The site on this target, a DUF1488 domain-containing protein from Rhizobiaceae, mixes charged and nonpolar side chains across a set of β-strands and their adjoining loops. A binder has to cover the nonpolar surface while giving partners to the polar groups that it shields from water.

Target sequence: MTLSFPNAARSYDETHMRVRFTGYDGMFEIKCFLSVDVFSGELSPRNATEKAYLAAFDDMRAQILETARRVYKSRPQATILLDRSHFH

Starting nanobody (VHH) sequence: EVKLVESGGGLVQPGGSLRLSCAASGFTVSDAENGWYRQTPGKQRDLVADIFDGGITNYGDSVKGRFTISRDNTKNTVYLQMNSLKPEDTAVYYCAALLGFWSPHYYWGQGTQVTVSS

Structure prediction before any mutation:
Amino acid sequence: MTLSFPNAARSYDETHMRVRFTGYDGMFEIKCFLSVDVFSGELSPRNATEKAYLAAFDDMRAQILETARRVYKSRPQATILLDRSHFH
Amino acid sequence: EVKLVESGGGLVQPGGSLRLSCAASGFTVSDAENGWYRQTPGKQRDLVADIFDGGITNYGDSVKGRFTISRDNTKNTVYLQMNSLKPEDTAVYYCAALLGFWSPHYYWGQGTQVTVSS
Repeated sequence: MTLSFPNAARSYDETHMRVRFTGYDGMFEIKCFLSVDVFSGELSPRNATEKAYLAAFDDMRAQILETARRVYKSRPQATILLDRSHFH
Repeated sequence: EVKLVESGGGLVQPGGSLRLSCAASGFTVSDAENGWYRQTPGKQRDLVADIFDGGITNYGDSVKGRFTISRDNTKNTVYLQMNSLKPEDTAVYYCAALLGFWSPHYYWGQGTQVTVSS
């Protein structure tokens, strides 16, 4: 079984500096987070706004979702946390 | 109503250990994202550690390998085990609970002082 991503919604959590999104394994909702440190090579702190992070997420969405699938496959869990180390 | 009460702070020598406790009421800790944050005067609160439903944990870079977040669902309590303490760990430590996923509401404790000094 692999994750599907029928819900394209995402939102920014400024306190934790991460973007929220969801995936599904069948009927089970999988909570997903992407640390904004993934974007540190492309966004400076001076330019980092909620809109900038969400735009960066949307630009990288395909890679982010594939990375989430890979992480889930290796260790299925109800919550997935992606950070810079998950991206090469 | 939701309440979080921290305890276990104090003065400790470098290299020492402390265990912080966050007793929760008004919600079940296993249903929430719980975390520990710390703050020094004049700075923003920094994430120390998170624990999610399902038990996944996450740590700030400066504490990885030294601190462990955990919870005891029977006591509705979240813990932070702090080992190999350094002077730079001196701060007020806050526990927090996030209820909700898309639009979370943050609940904060009052804070407990940790001082690492000779």

Structures and effects alike are computed rather than measured, each effect reflecting how a structure prediction model rates the interface. Numbering is sequential along each chain and follows no antibody scheme.

In the starting model, the binder's CDR3 lays Phe101 and Trp102 across target Arg20, Phe21 and Thr22, while its Tyr106 reaches target Asp13, Thr15 and His16. Binder Glu33 (CDR1) and Asp50 (CDR2) pair with target Arg18. Other CDR2 residues cover target Phe33, Thr79 and Leu81. This design is the first lead, and each round modifies the current lead.

## Round 1: Pro104Thr

With Pro104Thr in CDR3, the nanobody is predicted to bind much more tightly, and the variant becomes the current lead. Proline rests against target Arg20, whereas threonine has no persistent target contact. Elsewhere, binder Glu33 leaves target His16 and Arg18 to pair with Arg20 and touch Phe33. Binder Tyr37 gains contact with target Thr15, and binder Phe52 loses target Arg18. The benefit is probably indirect, perhaps because removing proline's backbone constraint lets the loop settle differently.

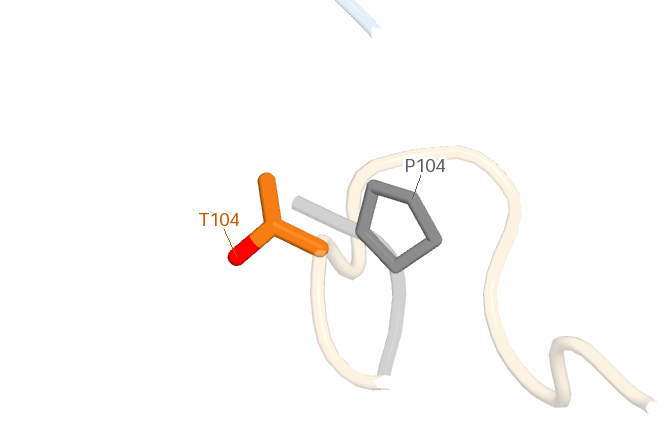
Pro104Thr, with the old binder laid onto the new pose, the old side chain gray and the new one orange; target residues, blue in close-ups, are too distant to appear here. These views use one predicted model apiece and draw its polar contacts as dashes; the text follows the consensus of the predictions, so the two can differ.

## Round 2: Phe101Tyr and Tyr106Gln

Combining Phe101Tyr and Tyr106Gln in CDR3 is expected to reduce affinity greatly, so the lead stands. In the lead, binder Phe101 lies against target Arg20, Phe21, Thr22, Lys31 and Phe33, and binder Tyr106 hydrogen-bonds to target Asp13, His16 and Arg20. The variant cannot be placed reliably, and this round alone does not separate the substitutions.

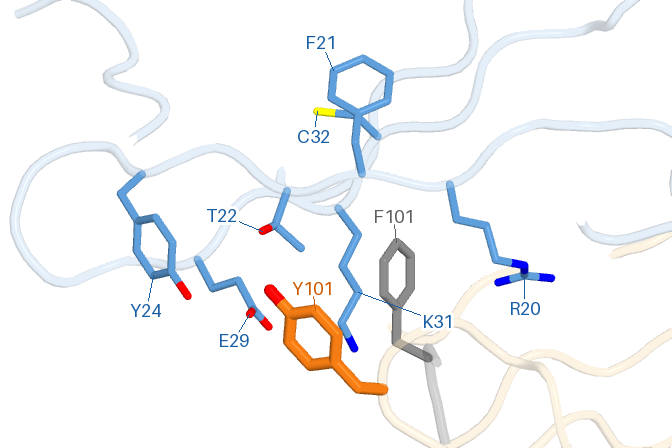
Phe101Tyr, with the variant laid onto the earlier pose, near target Arg20, Phe21, Thr22 and Lys31.

## Round 3: Asp50Thr

Predicted affinity falls with Asp50Thr in CDR2, and the lead is unchanged. Aspartate hydrogen-bonds to target His16 and forms a salt bridge with Arg18, while neutral threonine only grazes His16. Binder Glu33 moves from target Arg20 back to Arg18. A backbone hydrogen bond appears between binder Ser103 and target Arg20, and another is lost between binder Asp53 and target Thr79. These adjustments apparently do not repay the loss of aspartate's polar contacts.

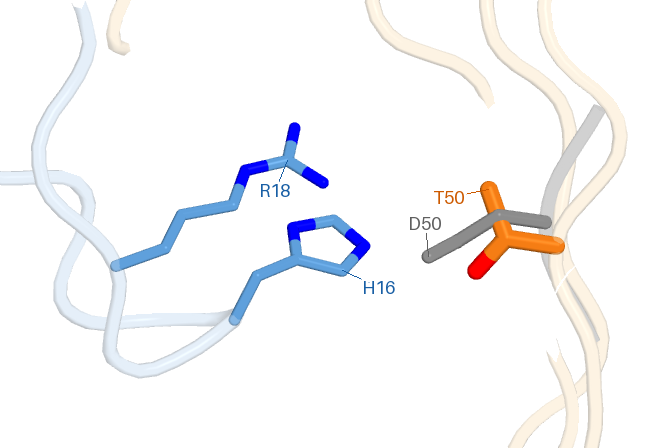
Asp50Thr beside target His16 and Arg18.

## Round 4: Asn58Thr

Asn58Thr in CDR2 leaves predicted affinity essentially unchanged and is not carried forward. Both side chains lie against target Leu81, which suggests that this contact needs only modest bulk and does not depend on the amide.

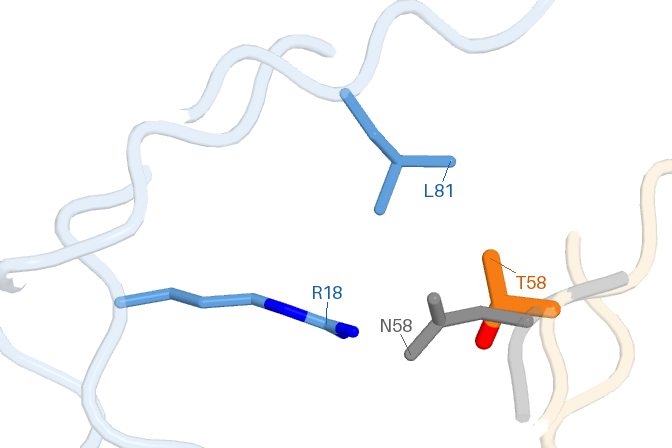
Asn58Thr with target Arg18 and Leu81.

## Round 5: Tyr106Asn

The CDR3 variant Tyr106Asn is predicted to bind far more weakly and is set aside. Tyrosine covers target Asp13, Thr15 and His16 while hydrogen-bonding to Asp13, His16 and Arg20. No dependable complex emerges with asparagine, which can form hydrogen bonds but probably lacks the reach and surface to span this patch.

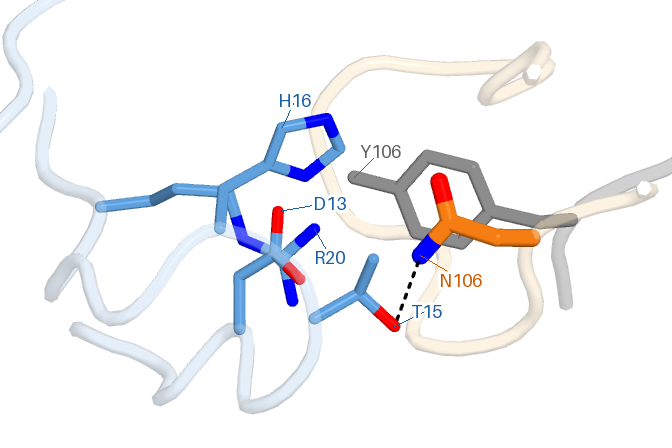
Tyr106Asn near target Asp13, Thr15, His16 and Arg20.

## Round 6: Trp102Arg

Trp102Arg in CDR3 is expected to reduce affinity sharply, and the lead keeps tryptophan. The indole spans target Ala9, Arg10 and Ser11 as well as Arg20, Phe21 and Thr22. With arginine, the binding mode is uncertain. A plausible reading is that a flexible cation replaces the broad ring poorly and is repelled by the target's arginines.

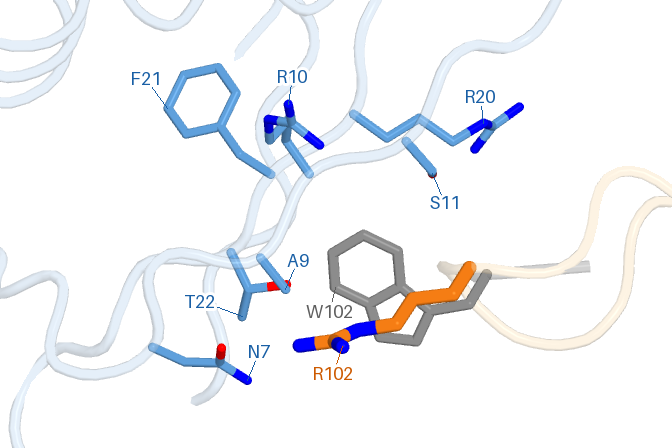
Trp102Arg among target Ala9, Arg10, Ser11, Arg20, Phe21 and Thr22.

## Round 7: Phe101Asn

With Phe101Asn, predicted affinity falls steeply, and the substitution is dropped. The phenyl ring occupies a patch formed by target Arg20, Phe21, Thr22, Lys31 and Phe33, where even the basic residues offer nonpolar methylene groups. The variant has no reliable placement, but a small amide would be expected to leave much of that surface uncovered.

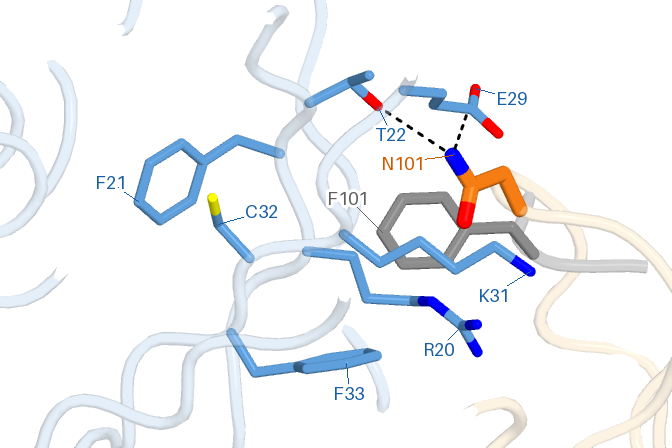
Phe101Asn with target Arg20, Phe21, Thr22, Lys31 and Phe33.

## Round 8: Phe101Tyr

Phe101Tyr alone is expected to reduce affinity greatly, so the lead stays. Although it adds only a hydroxyl to the ring lying between target Arg20 and Lys31, the model no longer settles on a complex. The site may have little room for a polar group at the ring's tip. This substitution suffices for a loss like that in round 2, leaving the effect of Tyr106Gln unknown.

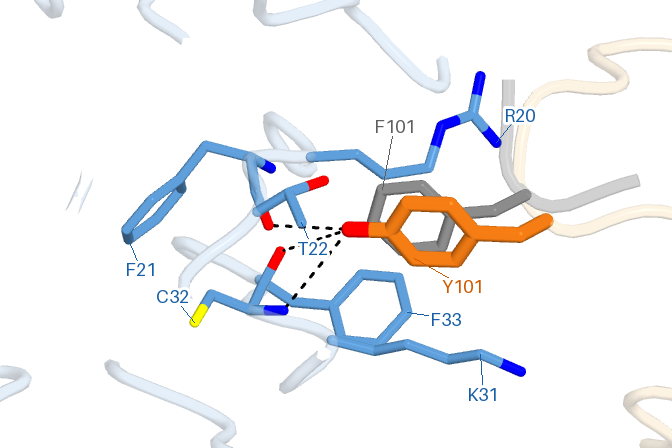
Phe101Tyr near target Arg20, Phe21, Thr22, Lys31, Cys32 and Phe33.

## Round 9: Phe52Tyr and Ile56Leu

Together, Phe52Tyr and Ile56Leu in CDR2 are expected to enhance affinity, and both join Thr104 in the current lead. Binder Tyr52 keeps the ring's contacts with target Phe33, Thr79 and Leu81 and adds a hydrogen bond to Arg18. Binder Leu56 covers target Thr79 and Leu81, where isoleucine covers Gln77 and Thr79.

Binder Glu33 also switches from target Arg20 to Arg18, binder Ser103 gains a backbone hydrogen bond to Arg20, and binder Tyr37 loses its hydrogen bond to target His16. The new hydroxyl and the leucine-to-leucine packing could each help, but neither is tested alone.

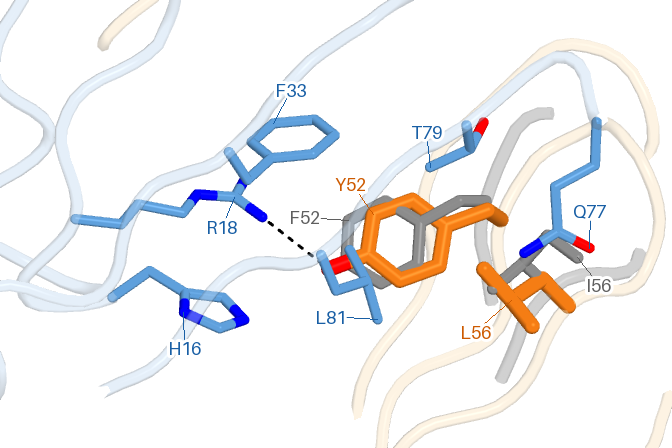
Phe52Tyr and Ile56Leu with target Arg18, Phe33, Gln77, Thr79 and Leu81.

## Round 10: Phe101Tyr

On the updated lead, Phe101Tyr gives a variant predicted to bind much more weakly, and it is not kept. Here a pose is available. Tyrosine retains the backbone hydrogen bond to target Arg20 and contact with Arg20, Lys31 and Phe33, and it hydrogen-bonds to the backbone of Phe21 and Cys32. However, both it and binder Trp102 lose their packing against target Phe21 and Thr22. Accommodating the hydroxyl seems to cost more in close fit than the new bonds return.

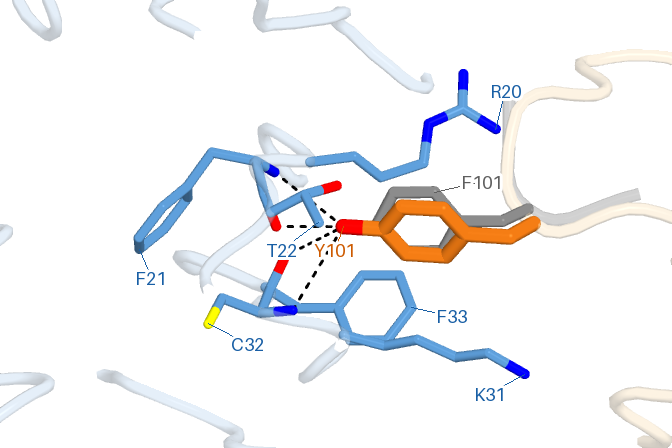
Phe101Tyr beside target Arg20, Phe21, Thr22, Lys31, Cys32 and Phe33.

## Round 11: Asp50Leu and Tyr52His

Predicted affinity falls sharply when Asp50Leu and Tyr52His are combined in CDR2, and neither is retained. In the lead, binder Asp50 hydrogen-bonds to target His16, and binder Tyr52 links target Arg18 with the Phe33, Thr79 and Leu81 patch. Leucine's side chain cannot hydrogen-bond and histidine has a smaller, more polar ring, so either could contribute. The variant yields no trustworthy structure to examine.

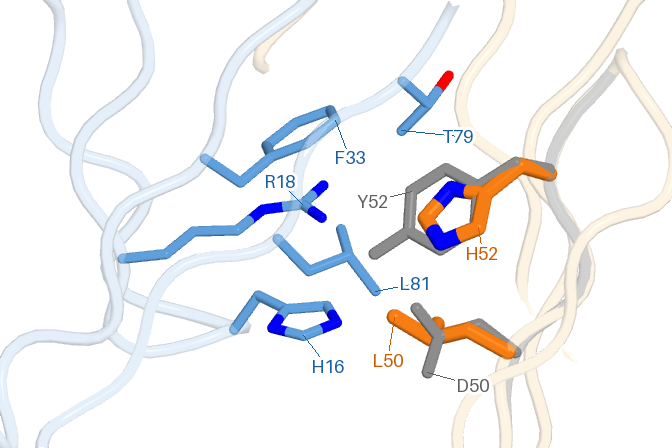
Asp50Leu and Tyr52His, with the variant laid onto the earlier pose, near target His16, Arg18, Phe33, Thr79 and Leu81.

## Round 12: Leu98Asp and Phe101Gln

The variant carrying Leu98Asp and Phe101Gln in CDR3 is predicted to bind far more weakly and is discarded. Binder Leu98 only brushes target Asp13, Arg18 and Arg20 in the lead, whereas binder Phe101 is extensively packed. The new contacts cannot be assigned. Losing the phenyl ring fits the earlier results at position 101, although the added charge may also matter.

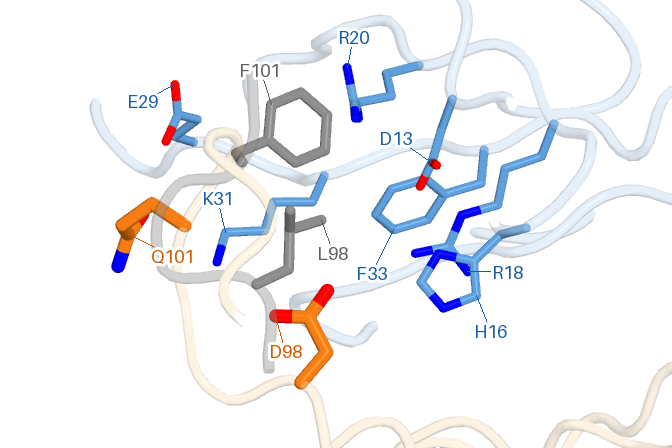
Leu98Asp and Phe101Gln with target Asp13, Arg18, Arg20, Lys31 and Phe33.

## Round 13: Asp50Gly and Tyr106Asn

Asp50Gly with Tyr106Asn is expected to reduce affinity severely, leaving the lead in place. The pair removes the side chain bonded to target His16 and the ring that engages target Asp13 and Thr15, and the binder's position becomes uncertain. Given round 5, Tyr106Asn could account for the loss, so little can be inferred about glycine.

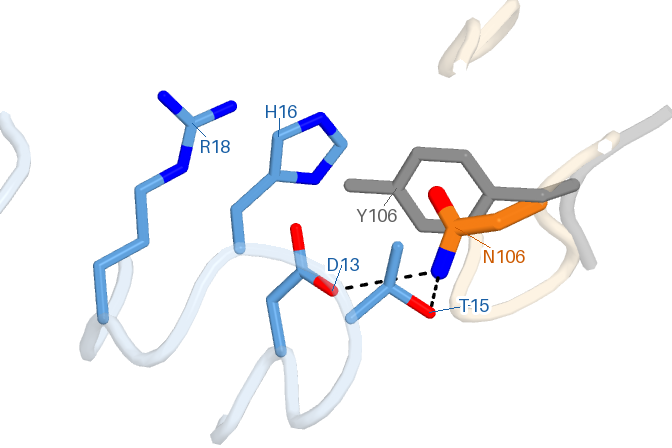
Tyr106Asn beside target Asp13, Thr15, His16 and Arg18.

## Round 14: Asp50Thr

With Asp50Thr on the present background, predicted affinity rises, and the variant becomes the current lead. Threonine keeps the hydrogen bond to target His16 with less packing, and binder Tyr52 loses its hydrogen bond to target Arg18. These contacts do not by themselves explain the gain.

The contrast with round 3 may reflect what is being replaced. There, aspartate forms a salt bridge with target Arg18. Here, binder Glu33 already fills that role, so the charge at position 50 may be dispensable and costly to remove from water.

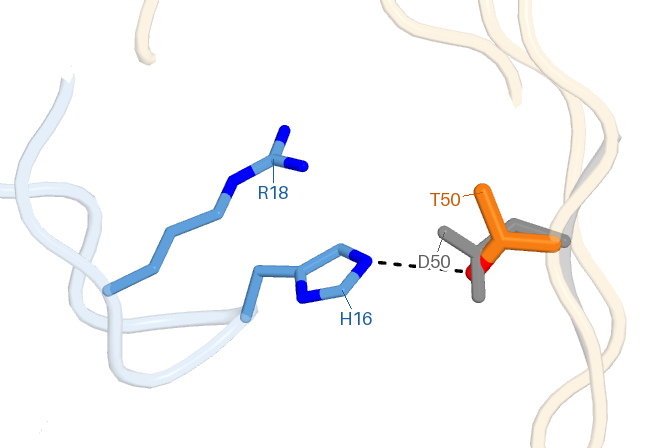
Asp50Thr with target His16 and Arg18.

## Round 15: Glu33Asp and Tyr106Trp

Glu33Asp in CDR1 and Tyr106Trp in CDR3 together make predicted affinity fall steeply, and the lead is retained. No well-defined complex results, although each substitution preserves its chemical class. The shorter acid may fail to reach target Arg18, and the larger ring lacks the hydroxyl that probably bonds to target Asp13. Their contributions cannot be separated.

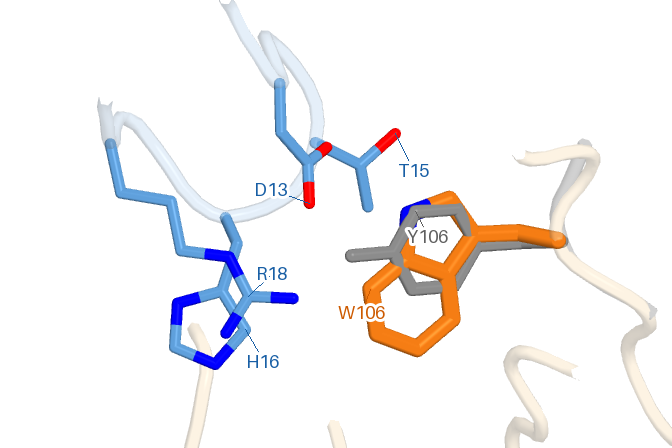
Tyr106Trp, with the variant laid onto the earlier pose, near target Asp13, Thr15, His16 and Arg18.

## Round 16: Thr50Asp and Leu98Asp

With Thr50Asp and Leu98Asp, the nanobody is predicted to bind much more weakly, and neither is adopted. The variant cannot be positioned with confidence. Because Thr50Asp alone would restore the well-defined lead of round 9, the comparison points to Leu98Asp. Leucine makes only glancing contact with target Asp13, Arg18 and Arg20, but a carboxylate there might be repelled by Asp13 or disturb neighboring charge pairs.

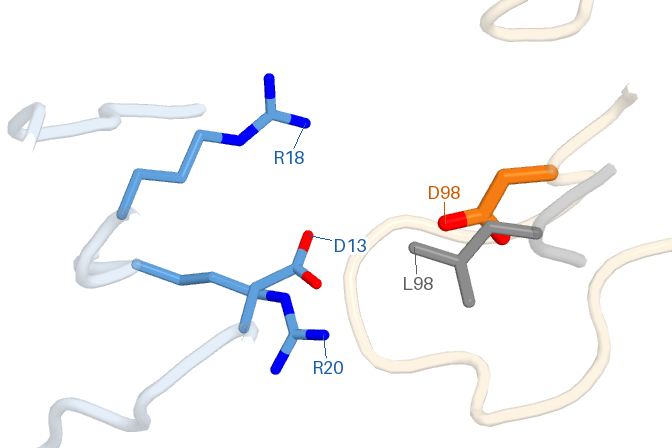
Leu98Asp near target Asp13, Arg18 and Arg20.

## Round 17: Thr50Tyr

Thr50Tyr is expected to reduce affinity greatly and is not carried forward. The hydrogen bond to target His16 disappears, and the binder adopts a different pose, with tyrosine against target Phe28 and Ala78. The ring is probably too large for the space beside His16.

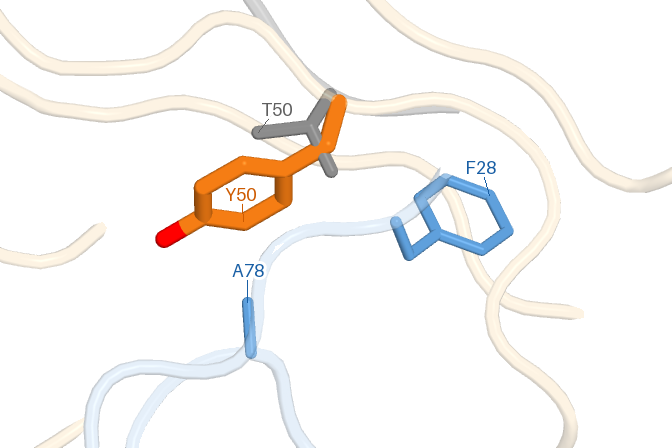
Thr50Tyr, with the old binder laid onto the new pose, near target Phe28 and Ala78.

## The final design and what the target favors

The best design overall is the lead from round 14. It carries Asp50Thr, Phe52Tyr, Ile56Leu and Pro104Thr, has a confidently modelled interface, and is predicted to bind far more tightly than the start.

Final sequence: EVKLVESGGGLVQPGGSLRLSCAASGFTVSDAENGWYRQTPGKQRDLVATIYDGGLTNYGDSVKGRFTISRDNTKNTVYLQMNSLKPEDTAVYYCAALLGFWSTHYYWGQGTQVTVSS

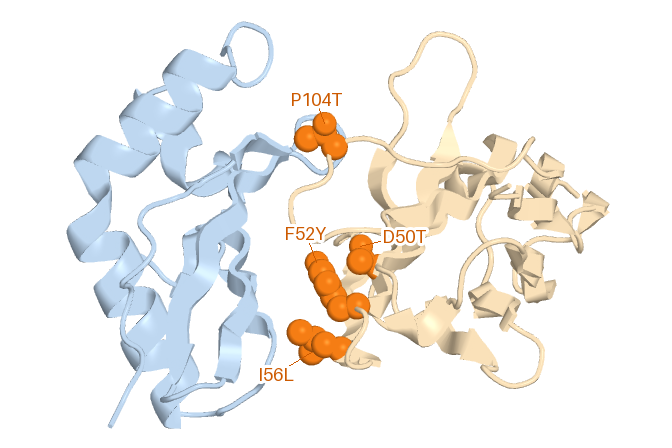
The whole final complex, with the target pale blue, the binder pale orange and the side chains that differ from the start as orange spheres.

The predictions favor an interface built on CDR3 aromatics. Binder Phe101 supplies an unsubstituted ring between target Arg20 and Lys31, Trp102 a broad surface over target Ala9 to Ser11 and Arg20 to Thr22, and Tyr106 a hydrogen-bonding ring at target Asp13 and Thr15. In the same loop, threonine is preferred to proline at position 104, despite making no lasting target contact.

Around this core, the favored design pairs binder Glu33 with target Arg18 and binder Asp53 with target Lys31, although neither acid is varied alone. Binder Tyr52 and Leu56, favored as a pair, cover the target's Thr79 and Leu81 patch, and position 58 accepts asparagine or threonine. Binder position 50 suits a small hydrogen-bonding partner for target His16, with threonine preferred to aspartate only once Tyr52 and Leu56 are present.

The predictions disfavor a polar group at binder position 101, even a single hydroxyl, along with arginine at 102, a short amide at 106, aspartate at 98 and a bulky ring at 50.